User: What surface of the target does this nanobody cover? The target is a MoaD/ThiS family protein from the TACK group of archaea.

Target: MLVNIKFVGRTRELSGTGELQLHIPGAAKVTLRDVISALRERGVRVDAEEPGVLVLVNGRNASFIKGLDTEVDDKSEVVIAYFSGGG

Starting nanobody: QVQLQESGGGLVQAGGSLRLSCAASGQTGSIEVVGWFRQAPGKEREFVALIDAETDPTYYADSVQGRFTISRDNAETTVYLQMNSLKPEDTAVYYCAADAIDPDGGRYYPIYWGQGTQVTVSS

Modelled complex:
């Protein structure tokens, strides 16, 4: 299964580009946990639970779905952004 | 360096509309992403919408999808949040934020935040 990941703003430094395709073998559907693990194998470390990290699955903040257990498929769009702290 | 100022908040009846503005000043060409966030009393600040200033893709929280629209004025340094079909649960202080990069050094600035604008939706 191919999953497209878009990195916006400063998170683009994580992938070296603004977009990355992940191949997750054998699965028709996976979780965000599997996506994060596959990113780590590529040397892209994303802490989805770090304060300020925003992970959107089809425009929805994954923390309001199932967090790392949120389902992802080959029609899904995953967007990673960072907006720390704030005054 | 960038400064952000929100405006357009106020009191509105449920079902009504408001348009928020996030006016940016300073080195606004360094802005890569602008987001809207909101914080209701006693709750954590939550994501509402964001726009990539380079290519204009937009993303929305599920709770506002189809009702809110984020947009950018190409001639000015202002990002808007058009809020339609407002509900009492949309009541919050709305903040804009920007992720910007120093074009000379390639280093990201600290995230810029506005001061917030109050939106109150009555039933």
């Amino acid at each position: 299964m191919l999953v497209n990941i878009k990195f916006v703003g400063r998170t683009r430094e994580l992938s070296g580009t603004g977009e990355l395709q992940l191949h997750i073998p054998g699965a028709a559907k996976v979780t965000l946990r599997d996506v994060i693990s596959a990113l780590r194998e590529r040397g892209v470390r994303v802490d989805a639970e770090e304060p300020g990290v925003l992970v959107l699955v089809n425009g929805r903040n994954a923390s309001f779905i199932k967090g790392l257990d949120t389902e992802v498929d080959d029609k899904s769009e995953v967007v990673i952004a960072y907006f720390s702290g704030g005054g | 360096q960038v400064q952000l100022q929100e405006s357009g908040g106020g009191l509105v009846q449920a079902g009504g509309s408001l348009r928020l503005s996030c006016a940016a000043s300073g080195q606004t060409g360094s802005i890569e992403v602008v987001g809207w966030f909101r914080q209701a009393p006693g709750k954590e600040r939550e994501f509402v919408a964001l726009i990539d200033a380079e290519t204009d893709p937009t993303y929305y929280a599920d709770s506002v999808q189809g009702r809110f629209t984020i947009s950018r004025d190409n001639a000015e340094t202002t990002v808007y949040l058009q809020m339609n079909s407002l509900k009492p649960e949309d009541t919050a202080v709305y903040y804009c934020a920007a992720d910007a990069i120093d074009p000379d050094g390639g280093r990201y600035y600290p995230i810029y935040w506005g001061q917030g604008t109050q939106v109150t939706v009555s039933s």

Model: It covers a largely hydrophobic patch of target strands, including V8, L54, L56 and V79, together with F83 in the C-terminal tail. Beside these lies a helix carrying the charged R10, R12 and E13. Numbering runs sequentially along each chain, without an antibody scheme. All structures and binding effects here are computed, not measured. Each candidate is compared with the baseline, the best design so far.

User: How does the binder mutation P57D change engagement with the target?

Model: It is predicted to strengthen engagement and joins the baseline. In CDR2, proline and aspartate alike only graze target K6, while binder V33 loses contact with target V8. Aspartate may suit the nearby positive charge, but no salt bridge appears, so the contacts leave the gain unexplained.

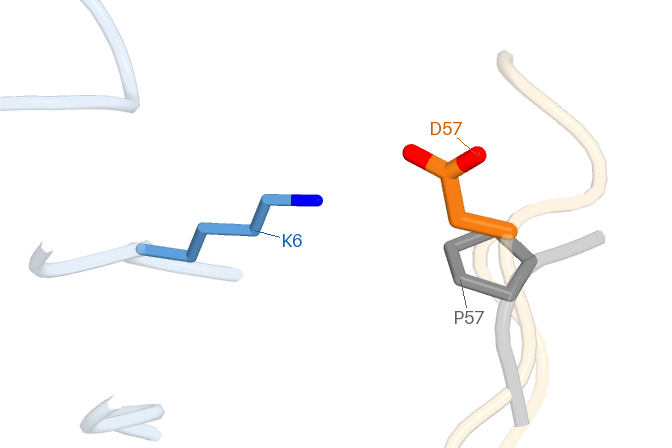
P57D near target K6, with the old side chain in gray, the new one in orange and the target in blue. Throughout, dashed lines are the polar contacts of just the one model drawn; the text follows the consensus of the predictions, so the two can differ.

User: Does D52A favor binding or disfavor it?

Model: The prediction strongly disfavors it, so D52 stays. This CDR2 aspartate forms a salt bridge with target R12, whereas alanine has no charge and merely brushes target V8. Binder V33 regains its contact with V8, but that apparently cannot replace the charge pair.

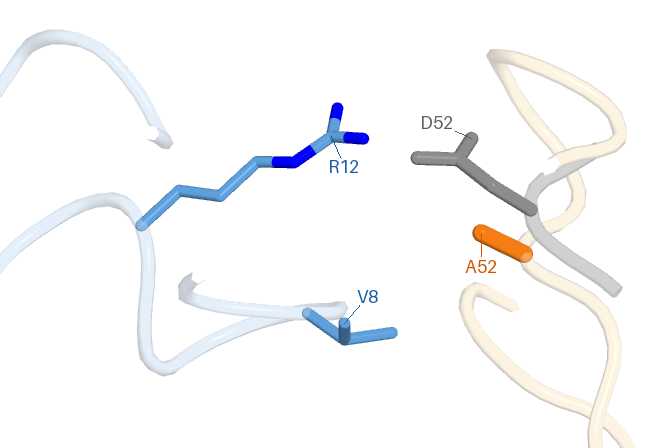
D52A with target V8 and R12.

User: Would a candidate with V33E and Y109N lose its grip?

Model: Yes, its predicted grip loosens sharply, and both are dropped. In the baseline, V33 in CDR1 rests against target F83, and the backbone of Y109 in CDR3 hydrogen-bonds to target R10. The candidate has no reliably modelled binding position. A charge beside F83 could be costly, as could losing the tyrosine ring, but the effects cannot be separated.

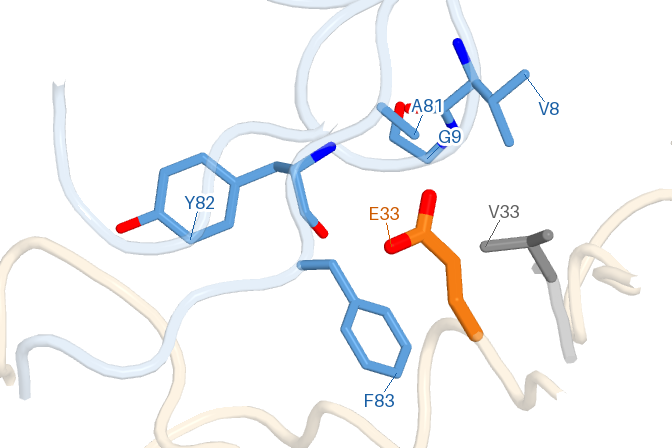
V33E with target V8, G9, A81, Y82 and F83.

User: Is V33A alone likely to harm binding?

Model: No, it is predicted to be about neutral, and the baseline keeps valine. Alanine only skims target V8, G9 and F83. Binder L50 now meets F83 and binder D52 meets V8, though binder Y108 leaves target G9. Neighbors seem able to compensate for a smaller nonpolar side chain.

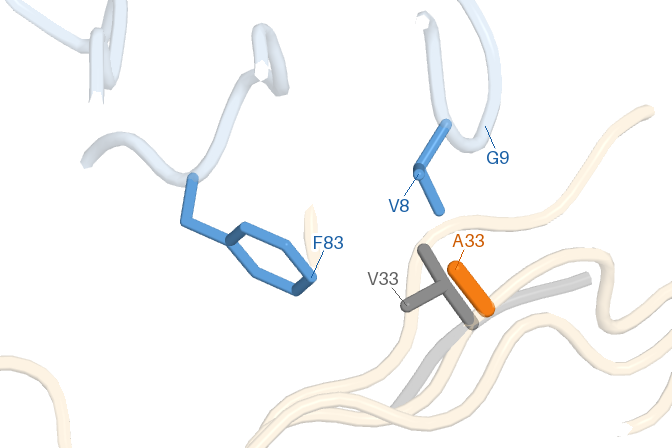
V33A with target V8, G9 and F83.

User: Could E32Y hurt the interaction?

Model: Yes, it is predicted to hurt badly and is set aside. The CDR1 glutamate makes only glancing contact with target G9 and R10, yet with tyrosine the binder cannot be placed with any confidence. The large, rigid ring may not fit there, although no dependable contacts are available to show it.

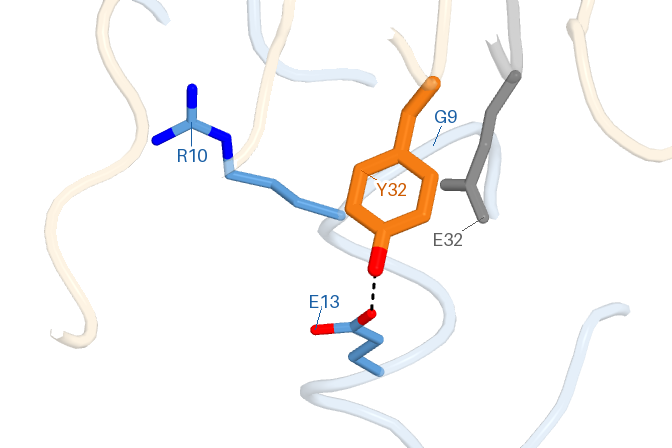
E32Y with target G9, R10 and E13.

User: What's the binding verdict on A98P?

Model: Unfavorable, with weaker predicted binding, so alanine remains. A98 in CDR3 lies at the fringe of target F83. With proline, the backbone hydrogen-bonds to the backbone of target S84, but the binder shifts. Binder E32 gains contact with target R10 and binder V33 with target V8, while binder Y108 loses target G9, R10 and E13. Proline's constrained backbone plausibly forces a poor trade.

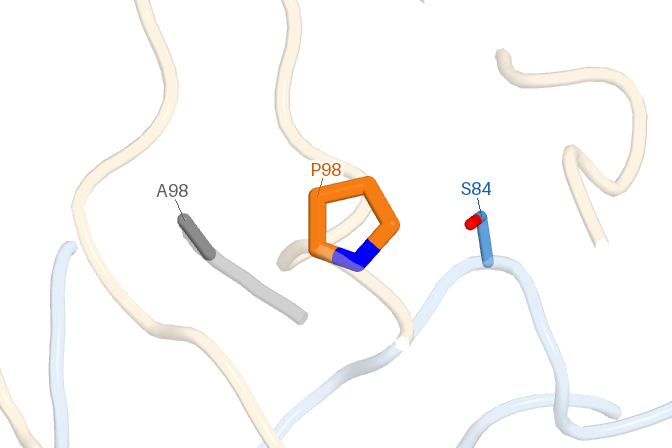
A98P with target S84.

User: How do P110H and I111S together change engagement?

Model: They are predicted to strengthen it, and both enter the baseline. In CDR3, H110 stays as marginal to target R10 as proline is. I111 lies against target R10, Y82 and F83, whereas serine contacts F83 and S84 and hydrogen-bonds to the S84 backbone. A small polar side chain may suit the tail's exposed backbone.

Elsewhere, binder V33 and D52 settle onto target V8, and binder D62 gains a backbone hydrogen bond with target G59. Binder D99 loses its packing and hydrogen bond to target R10 but keeps the salt bridge, and binder Y108 leaves target G9. Neither mutation can be credited alone.

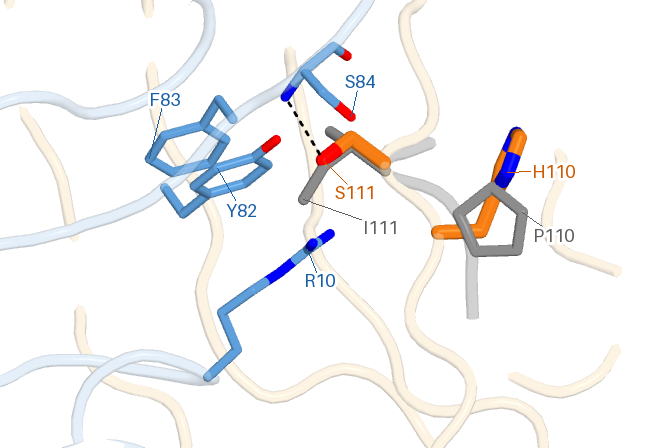
P110H and I111S with target R10, Y82, F83 and S84.

User: Does Y109Q favor binding or disfavor it?

Model: The model disfavors it, so tyrosine stays. In this baseline, Y109 leans on target R10 and hydrogen-bonds to target E13. Glutamine keeps the R10 contact but loses the bond. Although polar, it probably lacks the ring's reach and broad surface against the helix.

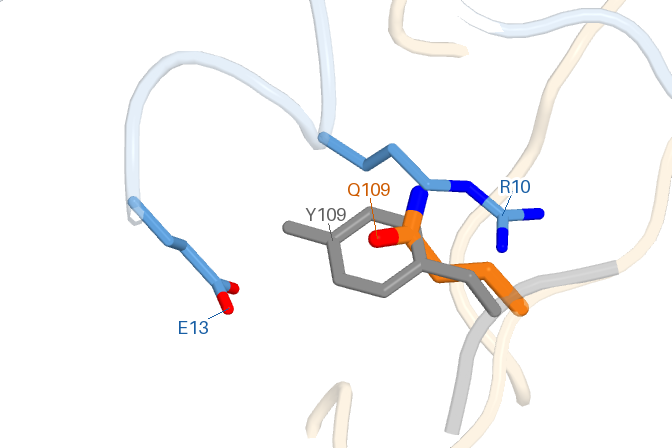
Y109Q with target R10 and E13.

User: Would V34I loosen the grip?

Model: No, the predicted grip stays about the same, and the mutation is not kept. Either side chain at this CDR1 position has only marginal contact with target F83, so the extra carbon seems to offer the target nothing.

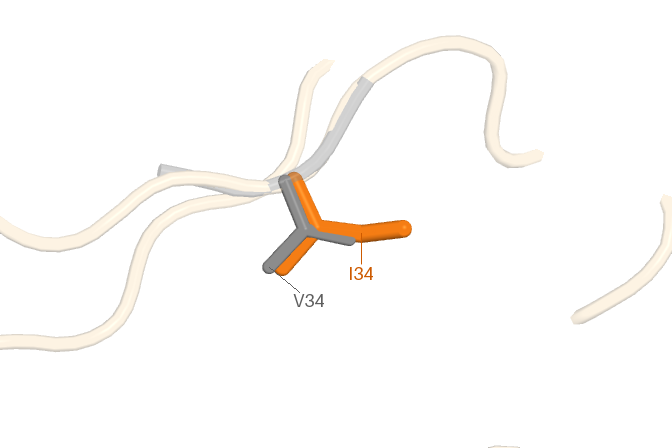
V34I, with no target residue close enough to be drawn.

User: Is Y59E likely to be harmful?

Model: No, it is expected to be about neutral, and the baseline is unchanged. The CDR2 tyrosine covers target V8 and V79. Glutamate keeps V79 and forms a salt bridge with target K6, but gives up V8 and approaches the similarly charged target E77. These gains and costs may cancel.

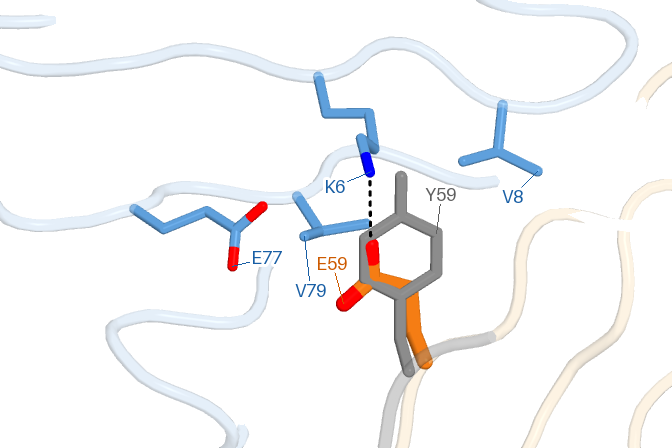
Y59E with target K6, V8, E77 and V79.

User: Is Y109M likely to hurt the interaction?

Model: Yes, predicted binding weakens, and it is discarded. Methionine still lies along target R10, and its backbone hydrogen-bonds to that residue, but the tyrosine's bond to target E13 disappears. As with glutamine, a flexible chain appears to be a poor substitute for a ring spanning both residues.

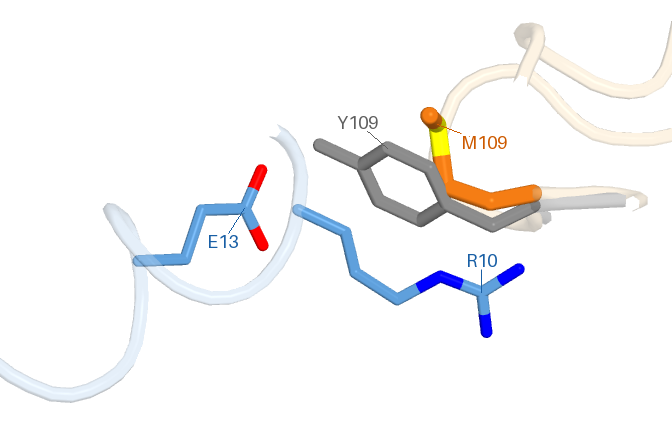
Y109M with target R10 and E13.

User: What's the verdict on E54I?

Model: Indifferent, with no real change predicted, so glutamate stays. This CDR2 residue gives up a salt bridge with target R12, which isoleucine hardly reaches. Binder L50 gains target V8, while binder W113 loses target F83. Given the result for D52A, D52 appears to be the more important partner for R12.

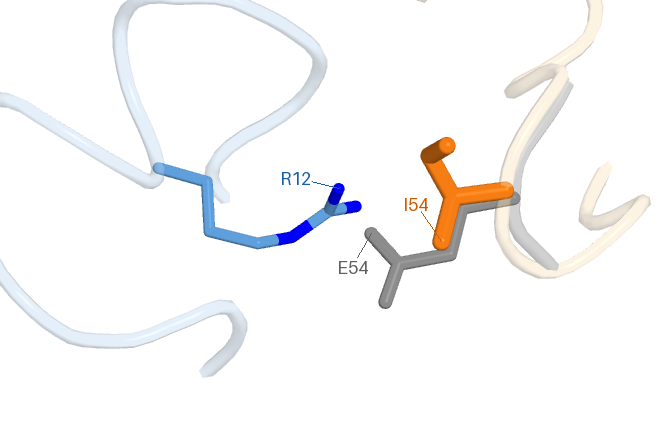
E54I with target R12.

User: How does G35I change engagement?

Model: It is predicted to weaken engagement greatly, and glycine is retained. G35, at the end of CDR1, scarcely meets target F83. Isoleucine presses against that ring, as binder D99 now does too, but binder R45 loses its hydrogen bond to the backbone of target G85. Glycine probably leaves room for F83, and filling that room may unsettle the tail.

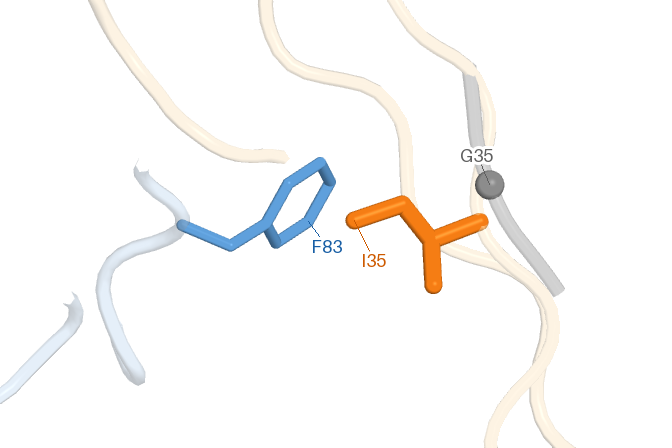
G35I with target F83.

User: Does R107L favor binding or disfavor it?

Model: Neither, the prediction suggests, and arginine stays. R107 in CDR3 lies against target E13 and forms a salt bridge with it, while leucine makes no lasting target contact. The bridge seems dispensable, perhaps because water competes for the charges.

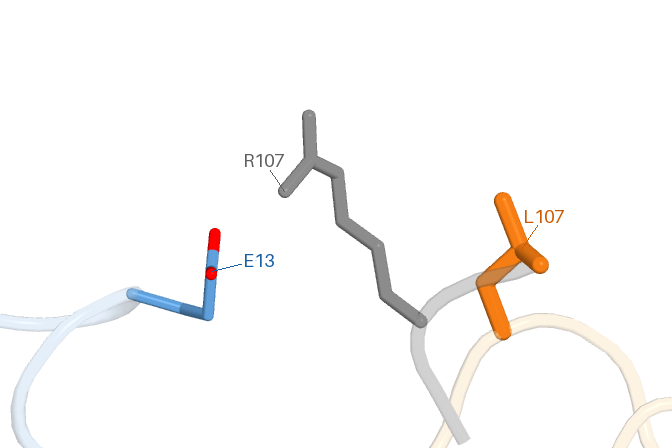
R107L with target E13.

User: Would a candidate with D99G and Y109G lose its grip?

Model: Yes, the modelled grip is far looser, and neither is kept. D99 in CDR3 loses its salt bridge with target R10, leaving a glycine that just brushes target F83. G109 retains little contact with R10 and no bond to target E13. Binder E32 and V33 gain target G9, and binder Y108 gains target Y82, without making up the loss. Stripping partners from R10 or making the loop floppier could be responsible, but each mutation's share is unknown.

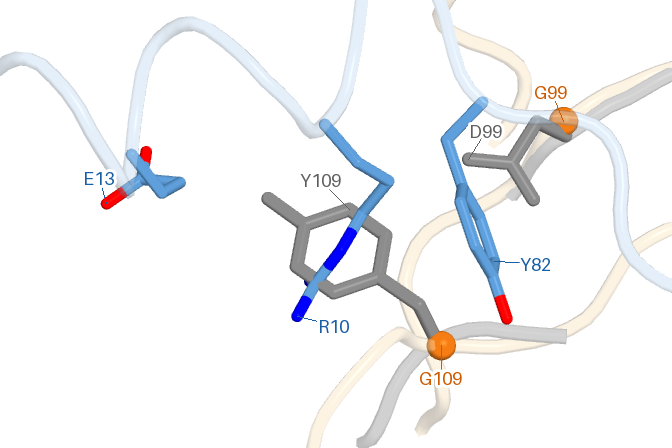
D99G and Y109G with target R10, E13 and Y82.

User: Is E32L likely to harm binding?

Model: No, it is predicted to be beneficial and joins the baseline. Leucine fits against target G9 and R10, which glutamate only grazes. Binder V33 also gains G9, and binder Y109 gains target L14 while losing its hydrogen bond to target E13. The improvement comes despite binder E54 nearing the like charge of E13. A medium nonpolar side chain seems to suit glycine's bare backbone and arginine's hydrocarbon stem, where tyrosine may be too bulky.

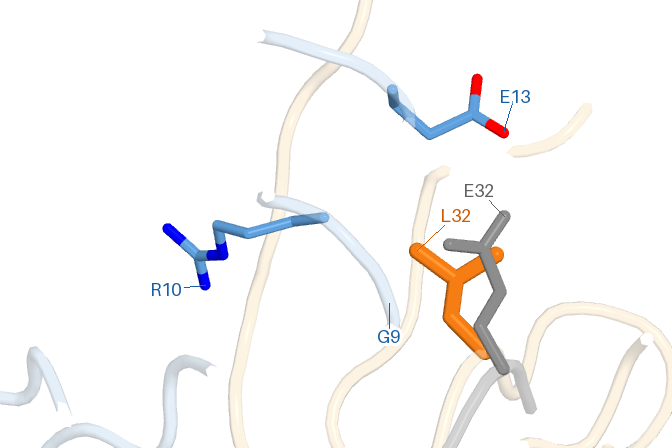
E32L with target G9, R10 and E13.

User: Which design is best overall?

Model: The one carrying E32L, P57D, P110H and I111S. Its predicted binding is far better than the starting nanobody's, and its interface is modelled with confidence.

Final sequence: QVQLQESGGGLVQAGGSLRLSCAASGQTGSILVVGWFRQAPGKEREFVALIDAETDDTYYADSVQGRFTISRDNAETTVYLQMNSLKPEDTAVYYCAADAIDPDGGRYYHSYWGQGTQVTVSS

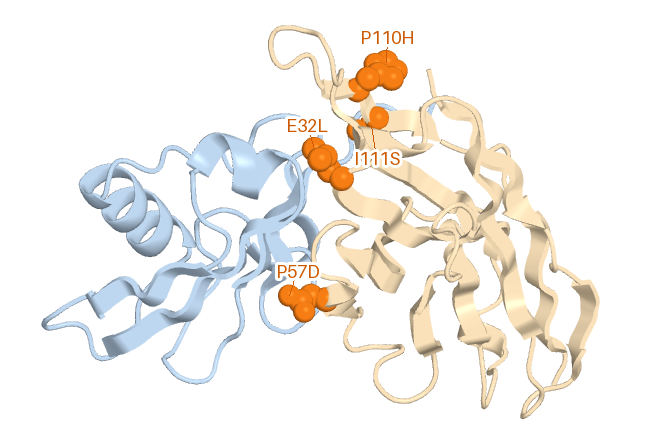
The whole final complex, with the target in pale blue, the binder in pale orange and side chains that differ from the start as orange spheres.

User: What does this target want from a binder?

Model: The predictions favor a roomy hydrophobic pocket for target F83, lined by binder V33, F37, A97 and W113, with glycine left at 35. Binder F47, L50 and Y59 cover the target strands, and S111 and W113 hydrogen-bond to the tail's backbone. Serine at 111 is supported only together with H110, and D57 is favored for unclear reasons.

Along the target helix, they favor an acid at binder 52 for R12, leucine at 32 against G9 and R10, and tyrosine at 109. That ring's packing probably matters more than its hydrogen bond, which the best design lacks. Binder D99 pairs with target R10, though its contribution is not isolated. The salt bridges from binder E54 and R107 each appear expendable.

The predictions argue against bulk at binder 35, tyrosine at 32, proline at 98, removing the acid at 52 and replacing the ring at 109. Glutamate at 33 is also suspect, though it appears only alongside Y109N.